The chemical problem at this site on a protein-tyrosine-phosphatase from Rachicladosporium was to cover exposed aromatic and aliphatic side chains while also accommodating loops rich in charges and backbone polar groups. The binder was a minibinder of 64 residues.

The target sequence: MGWVDPIPRAPGLHLGGLWALYQPQLMAAANITHVLSVIDFSLYTLNGSEDFLKAQQYTHMIIHIEDDPNENLLQHFEAMTEFIDRGLREGTGVFVHCAMGKSRSAAAAVAYLVWKENVDRDVALAWVCEGRPVCGPNLGFMEQLDVWSRMLKVDVGPERREVYDTWEKGRFRGTAHEWEAREVKARL

The starting binder: MESEETIRAKEEKEEVMQRVGKNSSKEEIEAAIEELEELGHEASYENERIFVEALLRLIELLQQ

This is the structural model for those sequences.
């Protein structure tokens, strides 16, 4: 596991944490032109960071969201997967990151593979982990990846929106302990 | 009140941060970044931000 980890099943797709974004030699070696940041802080308020990042001239999408199972990442999966696919179709590299390259960025990569390769979330996650073993979306994001798979099985439009709306209206929210208890029950 | 896990995470973060400052070498600061990432990888999602906040401070330090 390195700082900029390629995902073998999605050539050109790379995952990592925040620190990799400041290692331009690694980013250049991976031919990164597109960056998807899934973070809860501002990159541009870090001292010196705005000038540095702008100088790299990435096509840069930023999704502001916490690594918290109660957060709604699902609402962004379509935009994120379209962004990733666009960068990869240009024949260049796409870097998807969060703070630690473990949860939010992994969820984005899994969402892309579920969509692109028509596999379930657990297969897609195993493929992501072949490139970056620490990847593991939080329990809420894992649940949302199942919903994403169900949305993709119906046509874009009212039916897909219904799947999303049904989940959003009835979605679980709770403490870390309650999420863990929920996961235990789901296995039984 | 803070859990035992959160107290331990804050102590682990402080142990790393006490070893570096404005006069540290680039290599020393980068090693501290690696330690914070390892700690963040193992942390619960609730405690991860303790290590992320320290990581952000070290990145700023390298860009001075």
């Amino acid at each position: 596991m390195g700082w900029v980890d390629p995902i073998p099943r999605a050539p050109g797709l790379h995952l990592g944490g925040l620190w990799a974004l400041y290692q331009p030699q690694l980013m250049a070696a991976a031919n990164i032109t597109h960056v998807l940041s899934v973070i809860d802080f501002s990159l541009y308020t870090l001292n010196g960071s705005e000038d540095f990042l702008k100088a790299q001239q990435y096509t840069h999408m930023i999704i502001h969201i916490e690594d918290d199972p109660n957060e709604n990442l699902l609402q962004h999966f379509e935009a994120m997967t379209e962004f990733i696919d666009r960068g990869l179709r240009e024949g260049t590299g796409v870097f998807v990151h969060c703070a630690m390259g473990k949860s939010r960025s992994a969820a984005a990569a899994v969402a892309y593979l579920v969509w692109k390769e028509n596999v379930d979330r657990d297969v897609a996650l195993a493929w992501v982990c072949e490139g970056r073993p620490v990847c593991g979306p939080n329990l809420g994001f894992m649940e949302q990846l199942d919903v994403w798979s169900r949305m993709l099985k119906v046509d874009v439009g009212p039916e897909r929106r219904e799947v999303y709306d049904t989940w959003e209206k009835g979605r679980f929210r709770g403490t870390a302990h309650e999420w863990e208890a929920r996961e235990v029950k789901a296995r039984l | 009140m803070e859990s035992e896990e959160t107290i331990r995470a804050k102590e682990e973060k402080e142990e790393v941060m006490q070893r570096v400052g404005k006069n540290s070498s680039k290599e020393e600061i980068e090693a501290a970044i690696e330690e914070l990432e390892e700690l963040g990888h193992e942390a619960s999602y609730e405690n991860e931000r303790i290590f992320v906040e320290a990581l952000l401070r070290l990145i700023e330090l390298l860009q001075q």

The binder's second helix lay across target W3, W19 and M100, its end meeting K102. The third helix ran from the target's acidic D67 loop, past F41, L46 and L18, to Y22. All structures here were computed, and the effect of each sequence change was inferred from a prediction of the interface, not measured. Each round modified the best design so far, the incumbent; substituted residues were always the binder's, and the residues they touched the target's.

Round 1 made Y45->N and I59->E. Y45 had rested against D67, D68, P69 and A176, hydrogen bonding to the A176 backbone, while I59 touched L18, W19 and Y22. The variant was predicted to rank far below the incumbent as a binder. The pose shifted, N45 bonded to the D67 backbone, and E59 turned to Q23. Putting a carboxylate into a hydrophobic patch was plausibly costly, though the lost tyrosine may also have mattered.

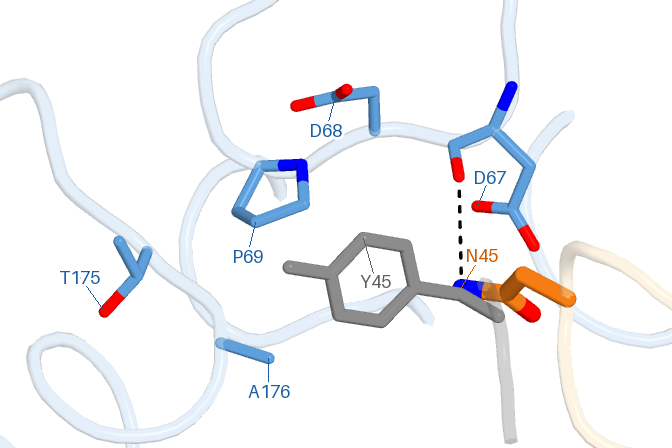
Y45->N near target D67, D68, P69 and A176, with the old side chain gray, the new one orange and target residues blue. These views use one predicted model apiece and draw its polar contacts as dashes; the text goes by what most predictions agree on, which may be fewer bonds.

Round 2 tried E30->I and Q63->L, replacing polar residues that lay against W19 and Y22 respectively. The modelled bond with the target was stronger than in the incumbent, and both substitutions were carried forward. I30 stayed on W19, L63 reached beyond Y22 to G48, S49 and F52, and binder E34 and E37 gained hydrogen bonds to W19. Aliphatic side chains probably suited these aromatic surfaces better, although the credit could not be divided.

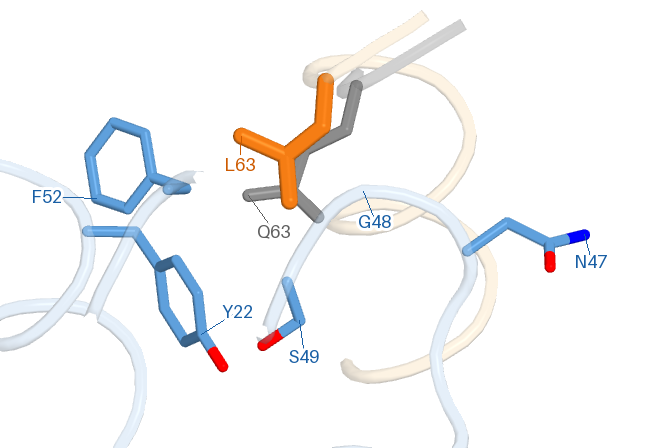
Q63->L with target Y22, G48, S49 and F52.

Round 3 combined E60->Q with L63->T. E60 had touched L46 and hydrogen bonded to both the backbone and side chain of N47; L63 had covered the Y22 and F52 patch. The predicted association deteriorated. Q60 touched N47 without those bonds, and T63 only grazed Y22, N47 and S49. Either the lost polar anchoring or the thinner hydrophobic cover could have been responsible.

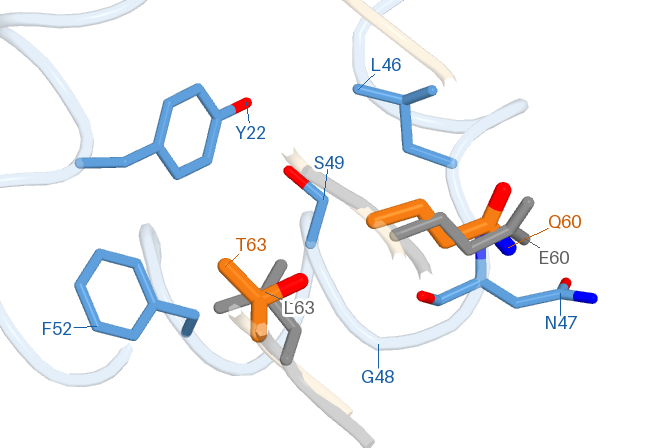
L63->T and E60->Q among target Y22, L46, N47, S49 and F52.

In round 4, E34->F replaced a glutamate that touched W3 and hydrogen bonded to W19, and L63->A shortened the leucine beside Y22 and F52. The binder likely ranked below the incumbent. F34 kept only W3, and A63 merely brushed N47. Alanine was presumably too short to cover the aromatic patch.

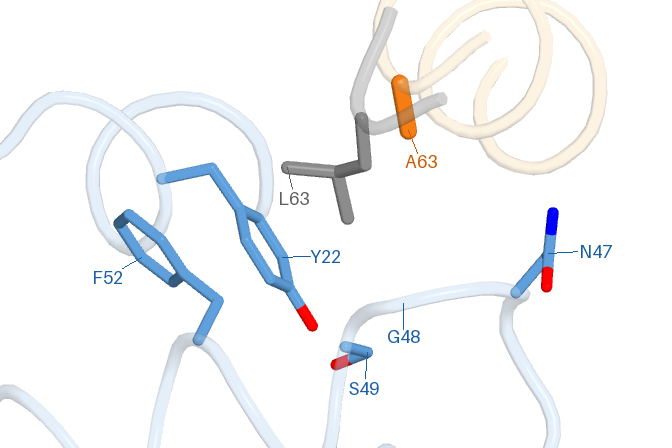
L63->A with target Y22, N47, S49 and F52.

Round 5 paired I30->V, against W19, with G40->H, where the glycine backbone hydrogen bonded to K102. The computed bond was far weaker than the incumbent's. V30 still touched W19, but H40 leaned on M100 and lost the K102 bond. Glycine at a helix end can adopt backbone angles that other residues resist, which may have been important here.

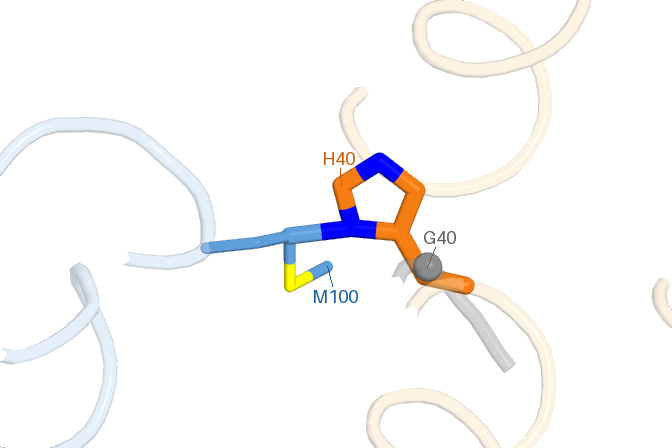
G40->H beside target M100.

Round 6 brought E34->H, at the contact with W3 and W19, and F51->M, at the fringe of M100. The association seemed to hold in the model, and the incumbent was retained. H34 touched only W3, and M51 remained peripheral. The hydrogen bond from position 34 to W19 therefore looked dispensable.

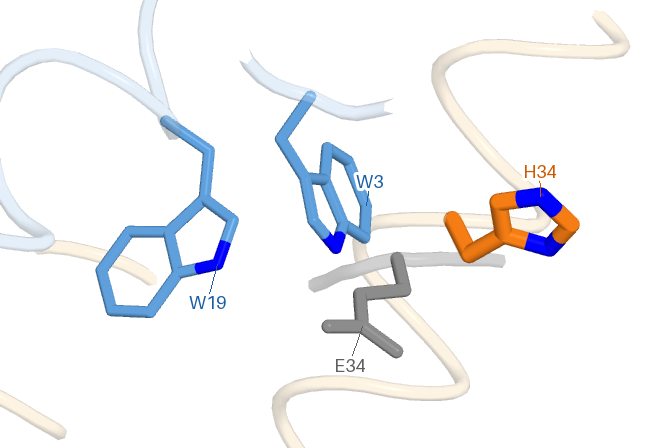
E34->H with target W3 and W19.

Round 7 introduced L56->W and L63->F. L56 had nestled among L18, F41 and L46, and L63 against Y22, G48, S49 and F52. The prediction placed this binder far below the incumbent. W56 additionally reached L43 and F63 kept Y22 and F52, but binder V52 lost F41 and E60 lost its bond to the N47 backbone. The larger rings may have pushed the helix out of its close fit.

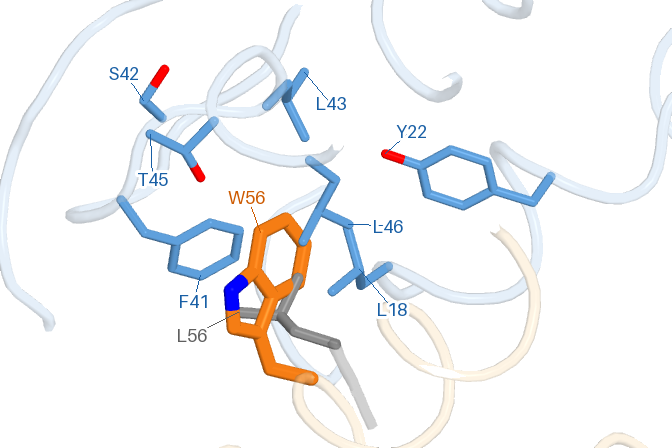
L56->W among target L18, F41, L43 and L46.

Round 8 made G40->W and E60->H, at the residues hydrogen bonded to K102 and N47 respectively. The predicted bond with the target was much weaker. W40 lay on A99 and M100 without the K102 bond, while H60 kept a bond to the N47 backbone but left L46. The resemblance to round 5 suggested that position 40 had little tolerance for bulk, though neither round changed it alone.

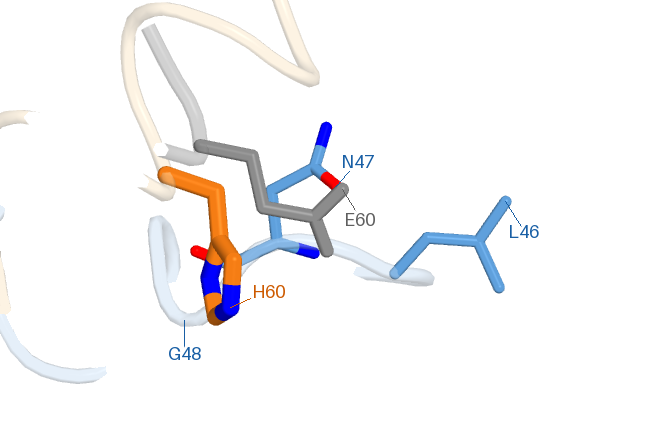
E60->H with target L46, N47 and G48.

In round 9, Y45->R replaced the tyrosine against D67 and P69, and V52->T the valine against F41 and A99. The modelled association improved, and both substitutions passed into a new incumbent. R45 kept those neighbours and hydrogen bonded to the D67 backbone; T52, shaped much like valine, kept its contacts. A long cationic side chain plausibly suited this acidic loop. The backbone bond alone was no guarantee, since N45 had made it too, and threonine's share remained unknown.

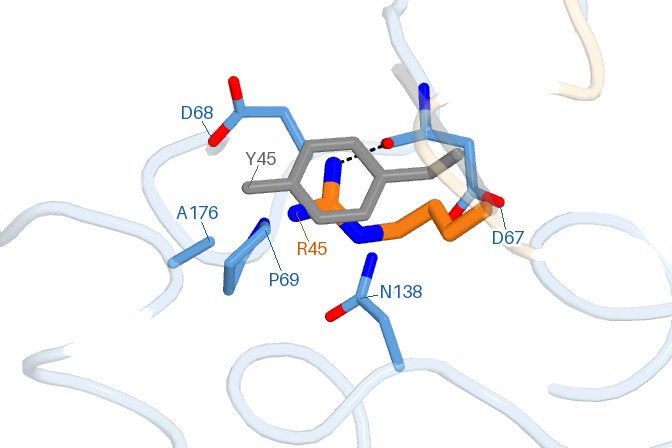
Y45->R near target D67, D68 and P69.

Round 10 tried R45->F and E48->L. R45 had bonded to the D67 backbone, while E48 touched M100 and sat close to the like charge of D67. The binder was expected to rank far below the incumbent. F45 moved onto D68, P69 and A176, L48 touched D67 and M100, and binder G40 lost its K102 bond. Any relief from repulsion was apparently outweighed by putting hydrophobic groups against a charged loop.

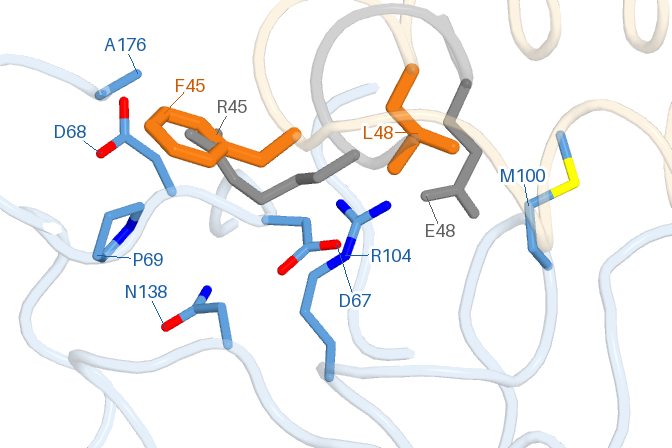
R45->F and E48->L with target D67, D68, P69, M100 and A176.

Round 11 combined E34->F, beside W3 and W19, with E48->Q, beside D67 and M100. The computed bond was weaker than in the incumbent. F34 again kept only W3, Q48 made just glancing contacts, and the backbones of binder G40 and A43 both let go of K102. E48 had formed salt bridges with K102 and R104 in the starting model, so its charge may have helped organise this region.

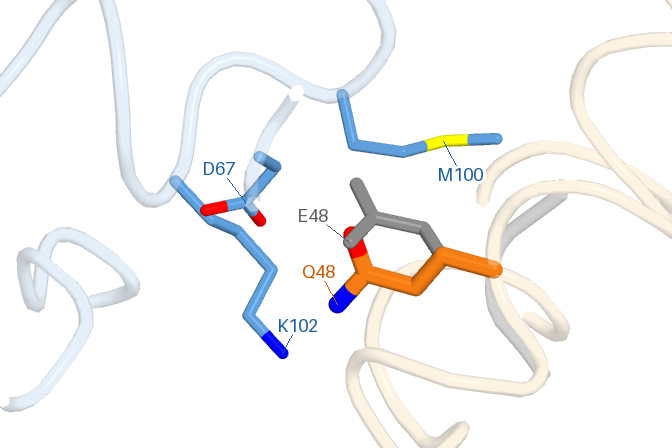
E48->Q with target D67, M100 and K102.

Round 12 made H41->W and L55->V. H41 had touched M1 and hydrogen bonded to the M100 backbone, to R132 and, through its own backbone, to K102; L55 touched L18. The predicted association held, and neither change was kept. W41 preserved the K102 bond and lay against M1, W3 and M100, while V55 still reached L18. Extra hydrophobic contact may have offset the lost side-chain hydrogen bonds.

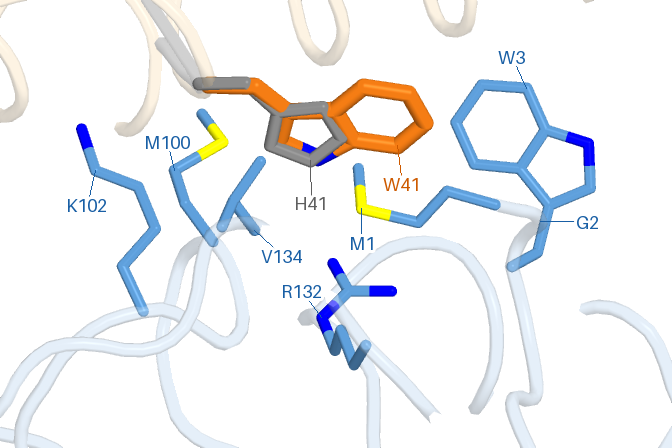
H41->W among target M1, W3, M100, K102 and R132.

Round 13 paired I33->L, against W19, with E60->L, at the L46 and N47 contact. The variant likely ranked below the incumbent. Both leucines kept those neighbours, but L60 could not hydrogen bond to N47 through its side chain. That loop seemed to prefer a polar partner, although the altered branching beside W19 could have contributed.

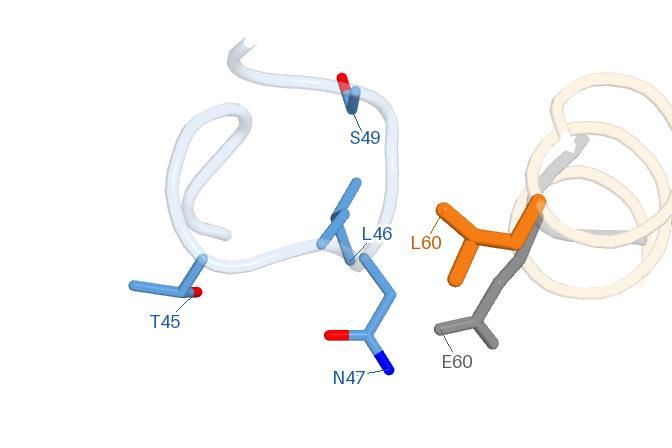
E60->L with target L46 and N47.

In round 14, E34->N shortened the residue touching W3 and W19, and R49->K replaced an arginine salt-bridged to D40. The modelled bond was about as strong as before, and the incumbent stayed. N34 hydrogen bonded to W19 but left W3, and K49 paired with both D40 and E66. Each replacement preserved the essential polar interaction of its predecessor, which probably explained the tie.

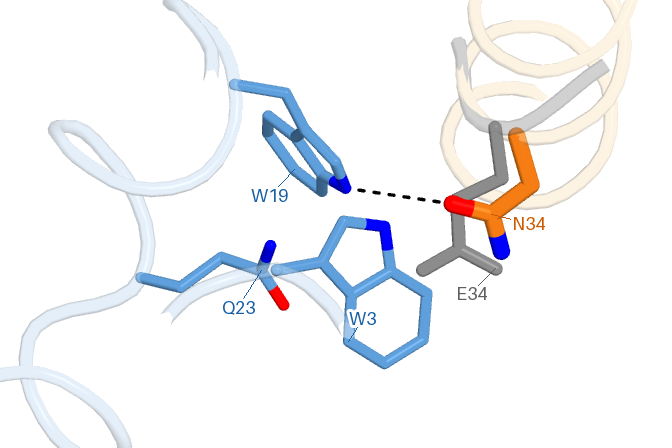
E34->N with target W3, W19 and Q23.

Round 15 made R19->K, in the binder's first helix and without steady target contact, and E34->Q, beside W3 and W19. The association seemed unchanged in the prediction, and neither was adopted. K19 stayed clear of the target and Q34 reproduced the glutamate's contacts, suggesting that position 34 needed no charge.

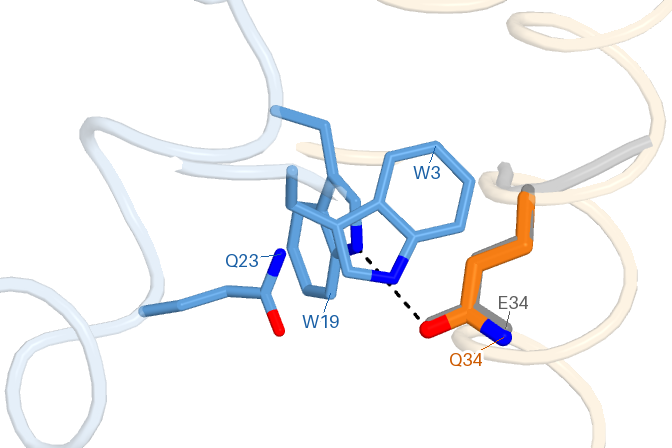
E34->Q with target W3, W19 and Q23.

Round 16 tried E38->A and A43->M. E38 had only skimmed W3, and the A43 backbone hydrogen bonded to K102. The binder was predicted to rank below the incumbent. A38 had no steady contact, M43 kept the backbone bond, and binder E37 exchanged M100 for W19. These modest changes did not clearly explain the decline.

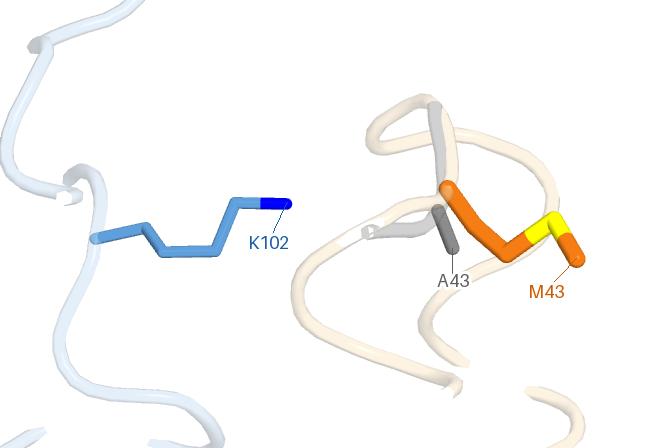
A43->M beside target K102.

Round 17 combined I30->S, against W19, with R45->Y, restoring tyrosine where arginine had engaged D67 and P69. The computed bond was weaker. S30 hardly reached W19, and Y45 kept only P69. The result fitted a preference for hydrophobic cover at 30 and arginine at 45, without separating them.

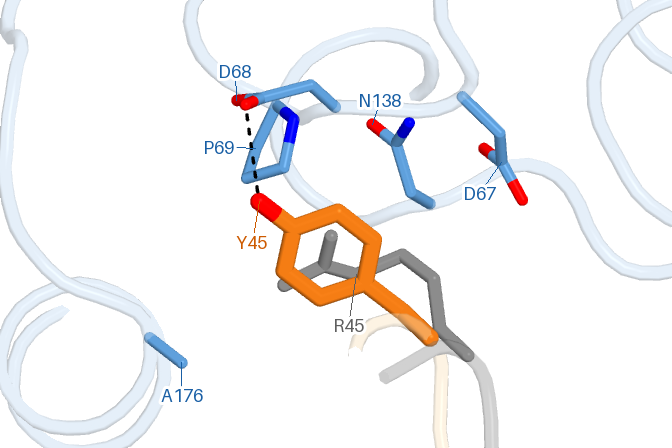
R45->Y near target D67, D68 and P69.

Round 18 made K13->R, which had no steady target contact, and R49->K, at the salt bridge to D40. The predicted association held, so the incumbent remained. R13 stayed out of the interface, and K49 again bridged D40 and E66. Either cation appeared adequate at 49.

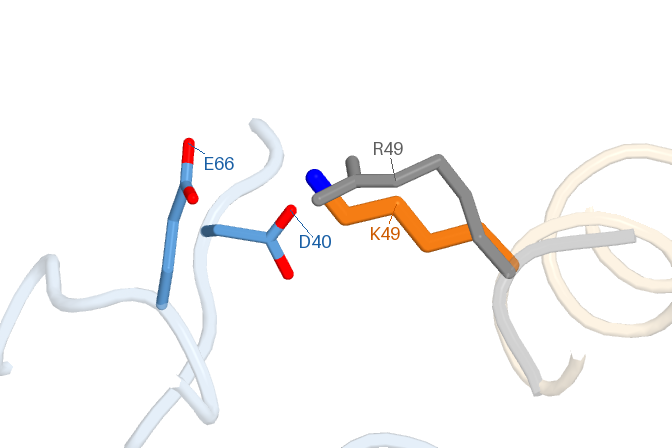
R49->K with target D40 and E66.

The best design overall came from round 9 and carried E30->I, Y45->R, V52->T and Q63->L. It was predicted to rank far above the starting binder, with a confidently modelled interface.

The final sequence: MESEETIRAKEEKEEVMQRVGKNSSKEEIIAAIEELEELGHEASRENERIFTEALLRLIELLLQ

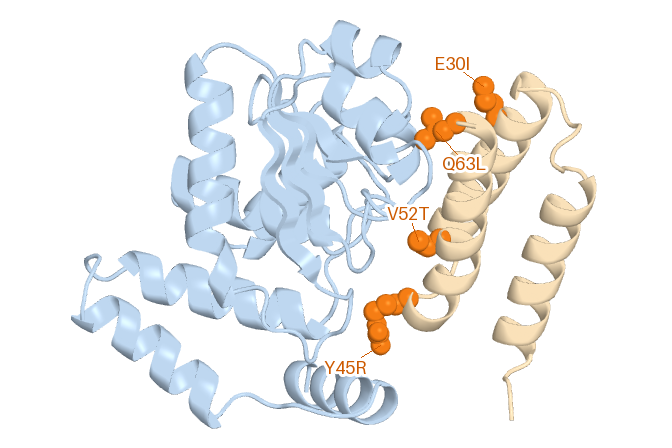
The final complex, with the target pale blue, the binder pale orange and side chains that differ from the start as orange spheres.

Because the substitutions came in pairs, the preferences at single positions remained inferences. On the hydrophobic side, the predictions favored moderately sized aliphatic residues: binder I30, I33 and L62 around target W19, L56 among L18, F41 and L46, I59 against L18 and Y22, and L63 over Y22 and F52. On the polar side they favored arginine at 45 by the D67 loop, either cation at 49 for D40, glutamate at 48 near M100, and glutamate at 60 for N47. Threonine fitted at 52, and G40, H41 and A43 presented backbone to K102.

Position 34 tolerated several polar residues, and 41 accepted tryptophan. The predictions disfavored variants with bulk at 40, large rings at 56 and 63, small residues at 63, a carboxylate at 59, or a replacement for the glutamate at 48 or 60. Overall, they favored snug aliphatic cover for the target's aromatic surfaces, with polar partners kept for its loops.